Q: The target is an AraC family transcriptional regulator from Gammaproteobacteria: MLYIPQKWVSESLQARGMGDISVVQAAFQSTLTDDHNLIRAIAQAFDALHNSEGRLARDESLDRLLAHLMPHVALKPAEELTDSLVRMNRVRDYLYEHLSRNPGLDELANISGIDRFRLSRQFKAAFGQSPHAYLIRLRLRTARQLLASGFSPSLVASRTGFADQSHLGRWFKRAYRMSPAIFQSHCSNVLY

The starting minibinder is: SFPFKNAFGKSPEGQEKLLMFLDRVIRTLPPGQVAQIAFQAVNEVDPDADVLQQIIDRLKARYAEEPDESLKALIDTFEIQLEAKQ

Predicted complex (target, then binder):
């Protein structure tokens, strides 16, 4: 989120004679945009949503906001996004089903049906992380569940694709701020 | 470059307004446009898990009325994102 000092925003609004500073302060988070109609639409939408003037007023305000946001939305053929999401969901499912393996980008590209460079970009767009970072996260979440179920740290490491208990321990402590053994001891004190 | 993040932000009030906005979008627009708008808005705002769940619920309700491949793919993607937040 871009930050604009509130003092600067207030002084700019006062110079232009605008009335509700708090509403327009939120609009200035979109930051010095040249689209005055968008700034006005944001201010109007926030006012209508805040003031509860009824369903019709709310719907009209939301539709005006939509109309002004649309020029700033990246428009692509709907089939292109859908195709990308279907392929990335398939790759994610493959990673989950093959958690203990170490697939390379070429294997994942084959699963997705696109080249490895597009795969990397599209996967990060869909899930916010690279395939490798995502796999590590999946392994850690699964490891946490298996530890809570009473499996030994050694078995958990092999079941989730870590090289050994020490390898699991380093990643687990980085993510959860405690060792697998300590985490497991806390779980065994809880009755179901 | 981030119109939805700028319009709504990540405050509790901003996320409530995002949900109201997306509720309108999901109910009234063609499925392909719903998918593009919701995908961009959710990725820009990165809403909390409870808000994302509510967005998913509305997409599922629309899917139940009008099954569509773009809605299915989006719902699946958002459920994967939700799992990562928990």
């Amino acid at each position: 989120m871009l930050y604009i000092p509130q003092k600067w925003v207030s002084e700019s609004l006062q110079a232009r004679g605008m009335g509700d500073i708090s509403v327009v302060q939120a609009a200035f988070q979109s930051t010095l945009t040249d689209d005055h109609n968008l700034i006005r639409a944001i201010a109007q939408a926030f006012d209508a949503l805040h003031n509860s003037e009824g369903r019709l007023a709310r719907d009209e305000s939301l539709d005006r906001l939509l109309a002004h946001l649309m020029p700033h939305v990246a428009l692509k053929p709907a089939e292109e996004l859908t195709d990308s999401l279907v392929r990335m969901n398939r790759v994610r499912d493959y990673l989950y089903e093959h958690l203990s393996r170490n697939p390379g980008l070429d294997e994942l590209a084959n699963i997705s049906g696109i080249d490895r460079f597009r795969l990397s970009r599209q996967f990060k767009a869909a899930f916010g992380q690279s395939p490798h970072a995502y796999l590590i996260r999946l392994r850690l979440r699964t490891a946490r569940q298996l530890l809570a179920s009473g499996f030994s740290p050694s078995l958990v490491a092999s079941r989730t694709g870590f090289a050994d208990q020490s390898h699991l321990g380093r990643w687990f402590k980085r993510a959860y701020r405690m060792s697998p053994a300590i985490f497991q001891s806390h779980c065994s004190n809880v009755l179901y | 470059s981030f119109p939805f993040k700028n319009a709504f932000g990540k405050s509790p009030e901003g996320q409530e307004k995002l949900l109201m906005f997306l509720d309108r979008v999901i109910r009234t627009l063609p499925p392909g446009q719903v998918a593009q708008i919701a995908f961009q808005a959710v990725n820009e705002v990165d809403p909390d898990a409870d808000v994302l769940q509510q967005i998913i619920d509305r997409l599922k309700a629309r899917y139940a009325e009008e099954p569509d491949e773009s809605l299915k793919a989006l719902i699946d993607t958002f459920e994967i994102q939700l799992e990562a937040k928990q």

A: Every structure and change in binding described here is predicted, not measured.

Q: Will the target be bound less tightly after the binder mutation L29F?

A: Yes, less tightly, the prediction says. In a binder loop, L29 rests against target L66. Phenylalanine also reaches M70, but the binder shifts, and its P3, F4 and F8 lose packing against target H72, V73 and L65, despite a new backbone hydrogen bond to H72. The bulkier ring may unseat helix 1. The start remains the baseline.

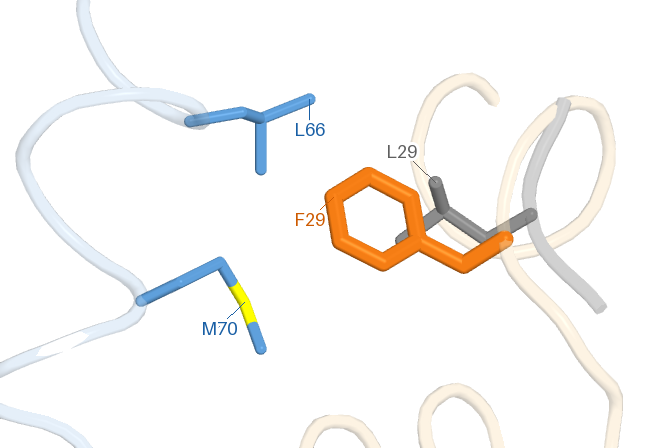
L29F beside target L66 and M70, with the old side chain gray, the new one orange and target residues blue. In every panel, a dashed line is a polar contact in that particular model; the description keeps to bonds found in a majority of the models.

Q: What is the predicted binding consequence of Q86D?

A: None. The binder's terminal glutamine only grazes target R141, and aspartate only grazes Y176, so there seems little at stake. Q86 stays.

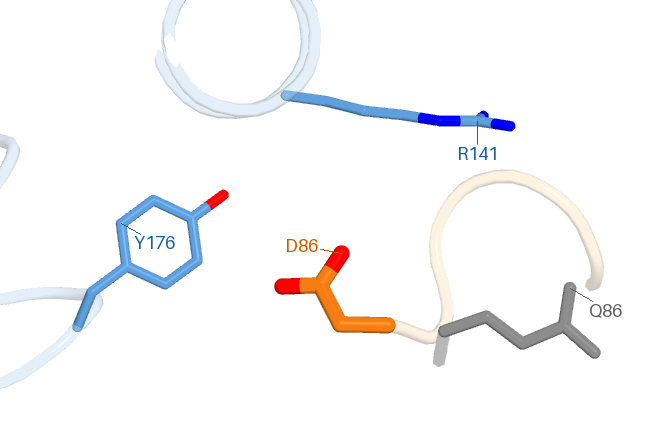
Q86D with target R141 and Y176.

Q: Any binding penalty from A84I?

A: None; it's a predicted bonus. In helix 5, alanine touches only target R137. Isoleucine packs against Q129, Y134 and R137, and its backbone hydrogen-bonds to R137. Binder E83 also gains a hydrogen bond to target Y134. The larger hydrophobic side chain probably covers surface that alanine cannot reach. A84I joins the baseline.

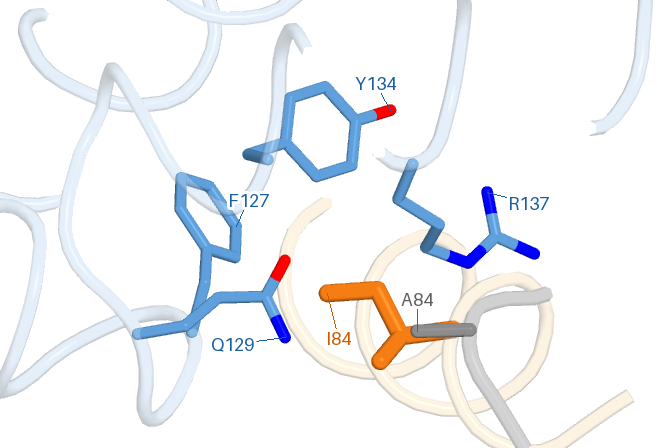
A84I among target Q129, Y134 and R137.

Q: With Q81R, is binding tightened or loosened?

A: Seemingly neither, as modelled. This helix 5 glutamine hydrogen-bonds to the backbone of target A126. Arginine adds a bond to the backbone of A125, but nearby packing is both gained and lost, perhaps evening things out. Q81 stays.

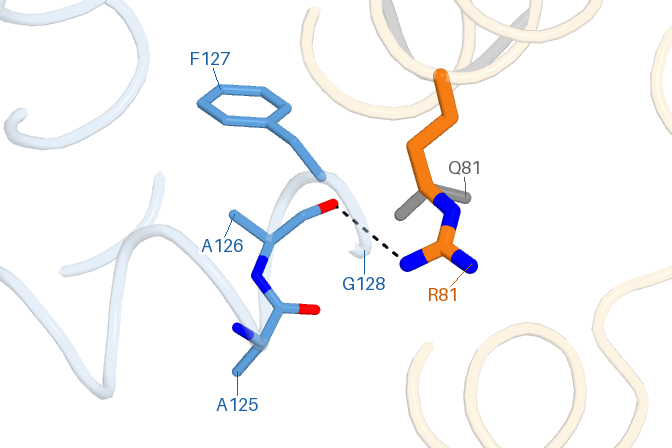
Q81R beside target A125, A126 and F127.

Q: Is F21N harmful or helpful?

A: Neither, by prediction. The helix 2 phenylalanine lies against target L62, L65, L66 and L69, whereas asparagine finds no lasting partner and the binder shifts. Losing so much hydrophobic packing would ordinarily cost something, so the contacts don't explain this result. The baseline keeps F21.

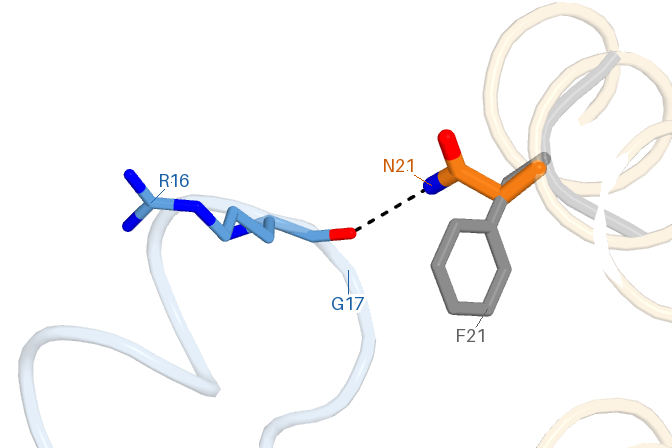
F21N near target R16 and G17, with the old binder overlaid on the new pose.

Q: What is the expected binding outcome of K17L?

A: Probably improved binding, according to the prediction. Lysine in helix 2 lies along target F46, L49 and H50, hydrogen-bonding to H50. Leucine settles against A45, F46 and L49, while binder E16 takes over bonding to H50. Other packing comes and goes, but the likely benefit is replacing a charged side chain with a nonpolar one on a hydrophobic patch. K17L is carried forward with A84I.

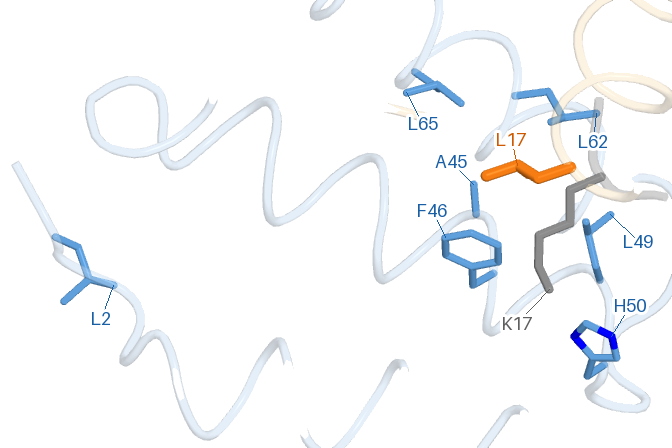
K17L among target A45, F46, L49 and H50.

Q: Will the target be bound less tightly after E69S?

A: No, about equally tightly in the model. Glutamate in helix 5 leans on target T82, which serine hardly reaches, suggesting that this contact matters little. E69 stays.

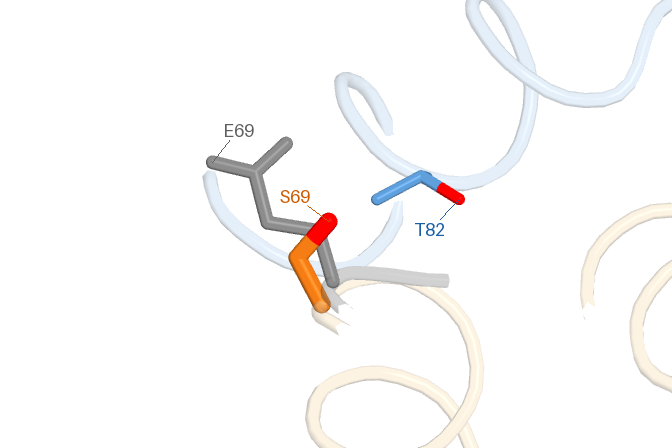
E69S next to target T82.

Q: Describe the predicted binding consequence of F39W.

A: None. In helix 3, either ring covers target L81, L85 and A126. Tryptophan adds A125, but binder N43 loses its hydrogen bond to that residue's backbone. The extra bulk seems to buy nothing, and F39 stays.

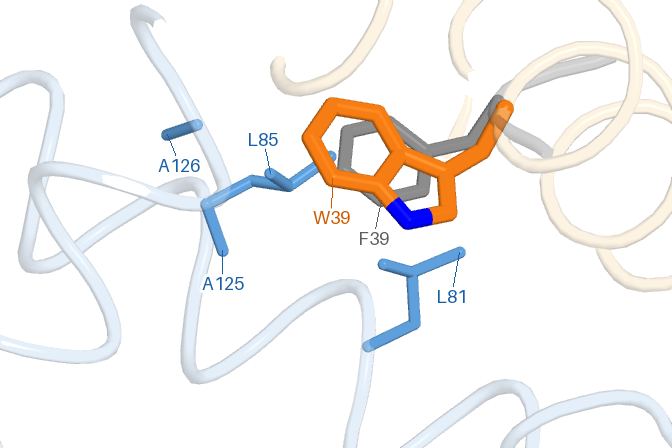
F39W with target L81, L85, A125 and A126.

Q: Any binding penalty from L17F?

A: None is predicted, and no bonus either. Phenylalanine keeps leucine's contacts with target A45, F46 and L49 and adds L65. Among other changes, binder F8 and F21 come off target L69, and binder E16 loses its bond to H50. The patch appears to accept either hydrophobic residue. The baseline keeps L17.

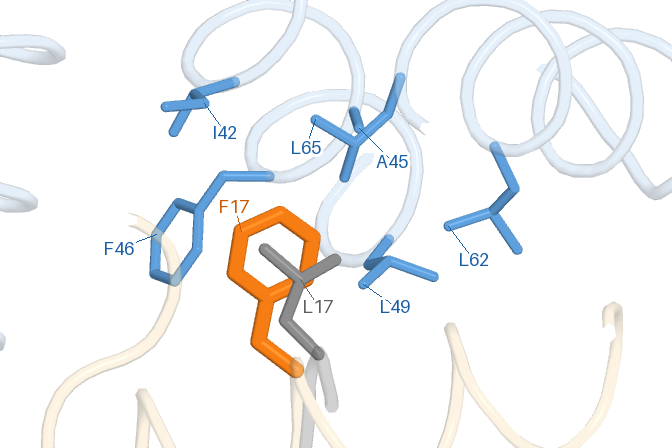
L17F among target A45, F46, L49 and L65.

Q: Does S70A tighten or loosen binding?

A: Neither, by the look of the prediction. Serine and alanine both sit against target T82 from helix 5, so the hydroxyl seems dispensable. This step is not carried forward.

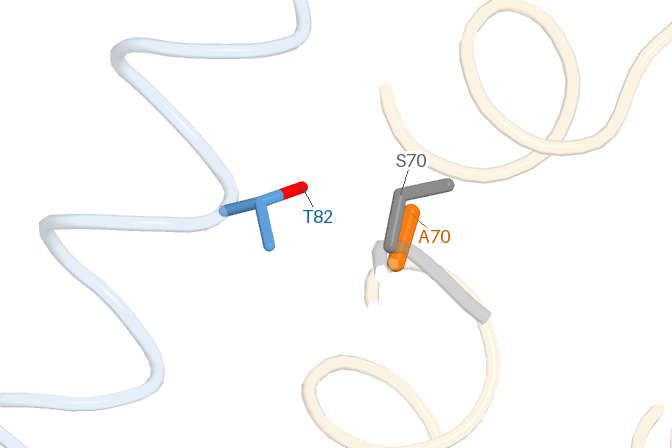
S70A beside target T82.

Q: Is I80T harmful or helpful?

A: Apparently neither, as computed. In helix 5, threonine keeps isoleucine's packing against target R92 and F127, adds Y134 and hydrogen-bonds to R92. Binder D76 gains a salt bridge to R92, while binder E83 loses its links to R92 and Y134. It looks like an even trade, and I80 stays.

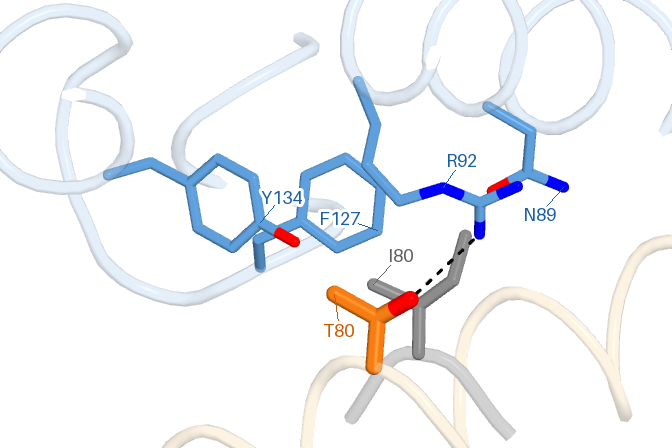
I80T with target R92, F127 and Y134.

Q: What binding outcome is expected from E13Y?

A: Binding is expected to be about unchanged. Glutamate in helix 2 touches target M18 and F46. Tyrosine keeps F46, reaches target I4, Q6, V9, A27 and F28, and hydrogen-bonds to the backbones of I4 and Q6. Binder L17 lets go of target L49, but the contacts don't clearly explain why the wider footprint brings no gain. E13 stays.

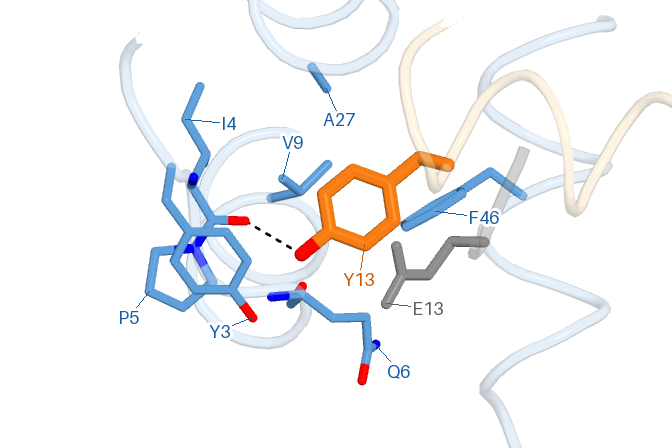
E13Y among target I4, Q6, V9, A27 and F46.

Q: Will the target be held less tightly after I37L?

A: No, about as tightly, the prediction says. Both side chains meet target M70 from helix 3, and leucine also reaches L75. Their similar size and greasiness probably make them interchangeable here. I37 remains.

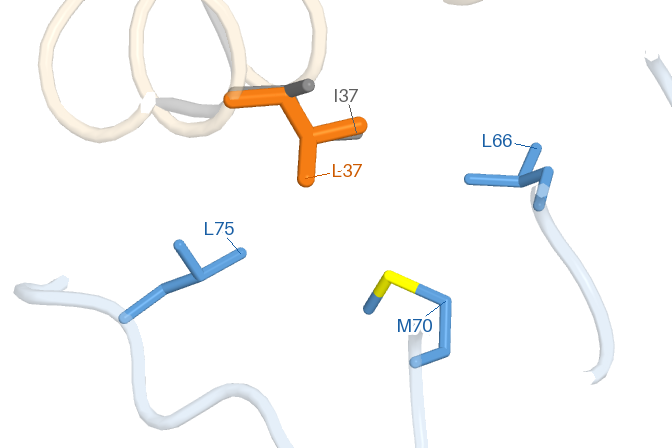
I37L beside target M70 and L75.

Q: What is the modelled effect of N43F on binding?

A: None. Asparagine in helix 3 hydrogen-bonds to the backbone of target A125, while phenylalanine merely brushes that residue. The bond may be worth little, since water can also satisfy such groups. N43 stays.

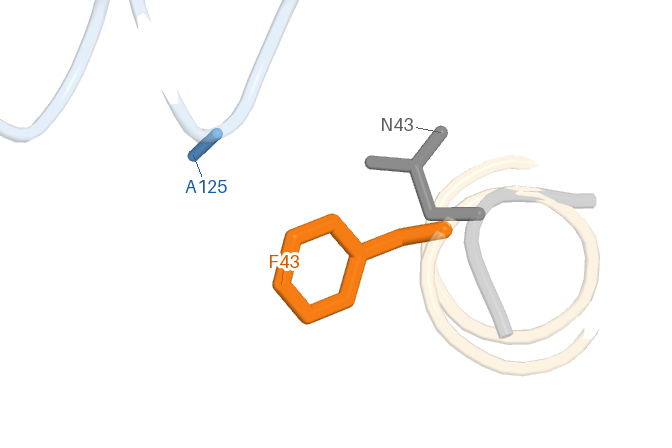
N43F near target A125.

Q: Does N6R carry a binding penalty?

A: No penalty is predicted, nor any bonus. Asparagine in helix 1 touches and hydrogen-bonds to target T31, whereas arginine rests on target M1. Neither contact seems decisive, and the baseline keeps N6.

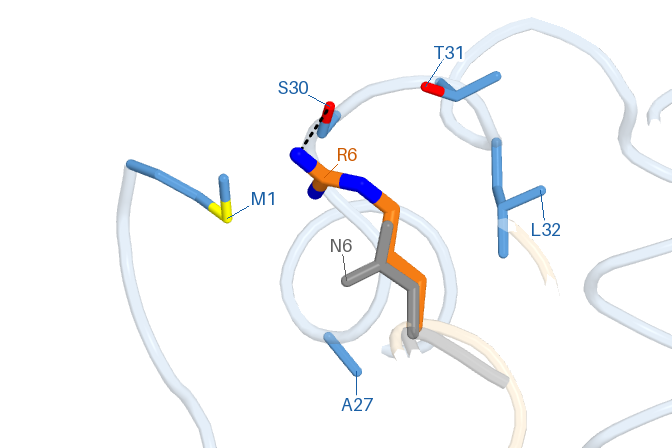
N6R with target M1 and T31.

Q: With E83Y, is binding tightened or loosened?

A: Seemingly neither, in the prediction. Glutamate in helix 5 forms a salt bridge with target R92 and a hydrogen bond with Y134. Tyrosine exchanges these for packing against target Y96, L138 and R141, plus a hydrogen bond from its backbone to R141. The new contacts plausibly offset the lost ones. E83 stays.

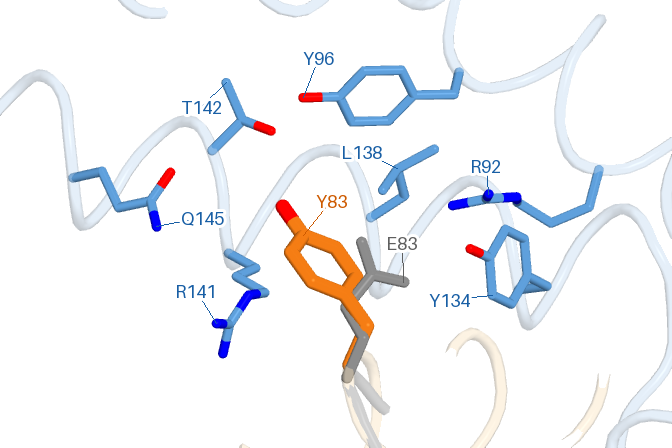
E83Y among target R92, Y96, Y134, L138 and R141.

Q: Which design comes out best overall?

A: K17L+A84I, which is predicted to bind far better than the start: SFPFKNAFGKSPEGQELLLMFLDRVIRTLPPGQVAQIAFQAVNEVDPDADVLQQIIDRLKARYAEEPDESLKALIDTFEIQLEIKQ

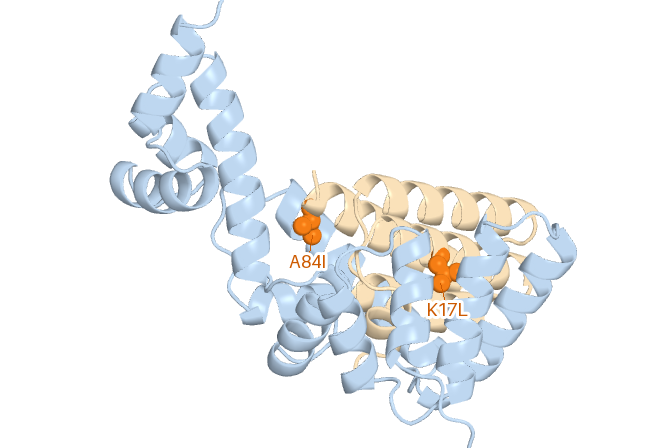
The final complex, with the target pale blue, the binder pale orange and the side chains of K17L+A84I as orange spheres.

Q: What does this target want from a binder?

A: The predictions favor hydrophobic side chains at two binder positions. At 17, leucine suits the patch of target A45, F46 and L49, and phenylalanine does about as well. At 84, isoleucine spans target Q129, Y134 and R137.

Around them, the modelled interface sets binder F4, F8 and F21 against the target's leucine-rich helix, and F39 against target L81 and L85. Binder R24 pairs with target D59 and D63, and binder T77 hydrogen-bonds to target N89. Of these, only F21 and F39 are varied, both with little effect, so a contact alone doesn't establish a requirement.

The predictions argue against lysine at 17, a side chain as small as alanine at 84, and phenylalanine at 29, where leucine fares better. At the other positions tried, adding bulk or exchanging hydrogen bonds leaves predicted binding about the same.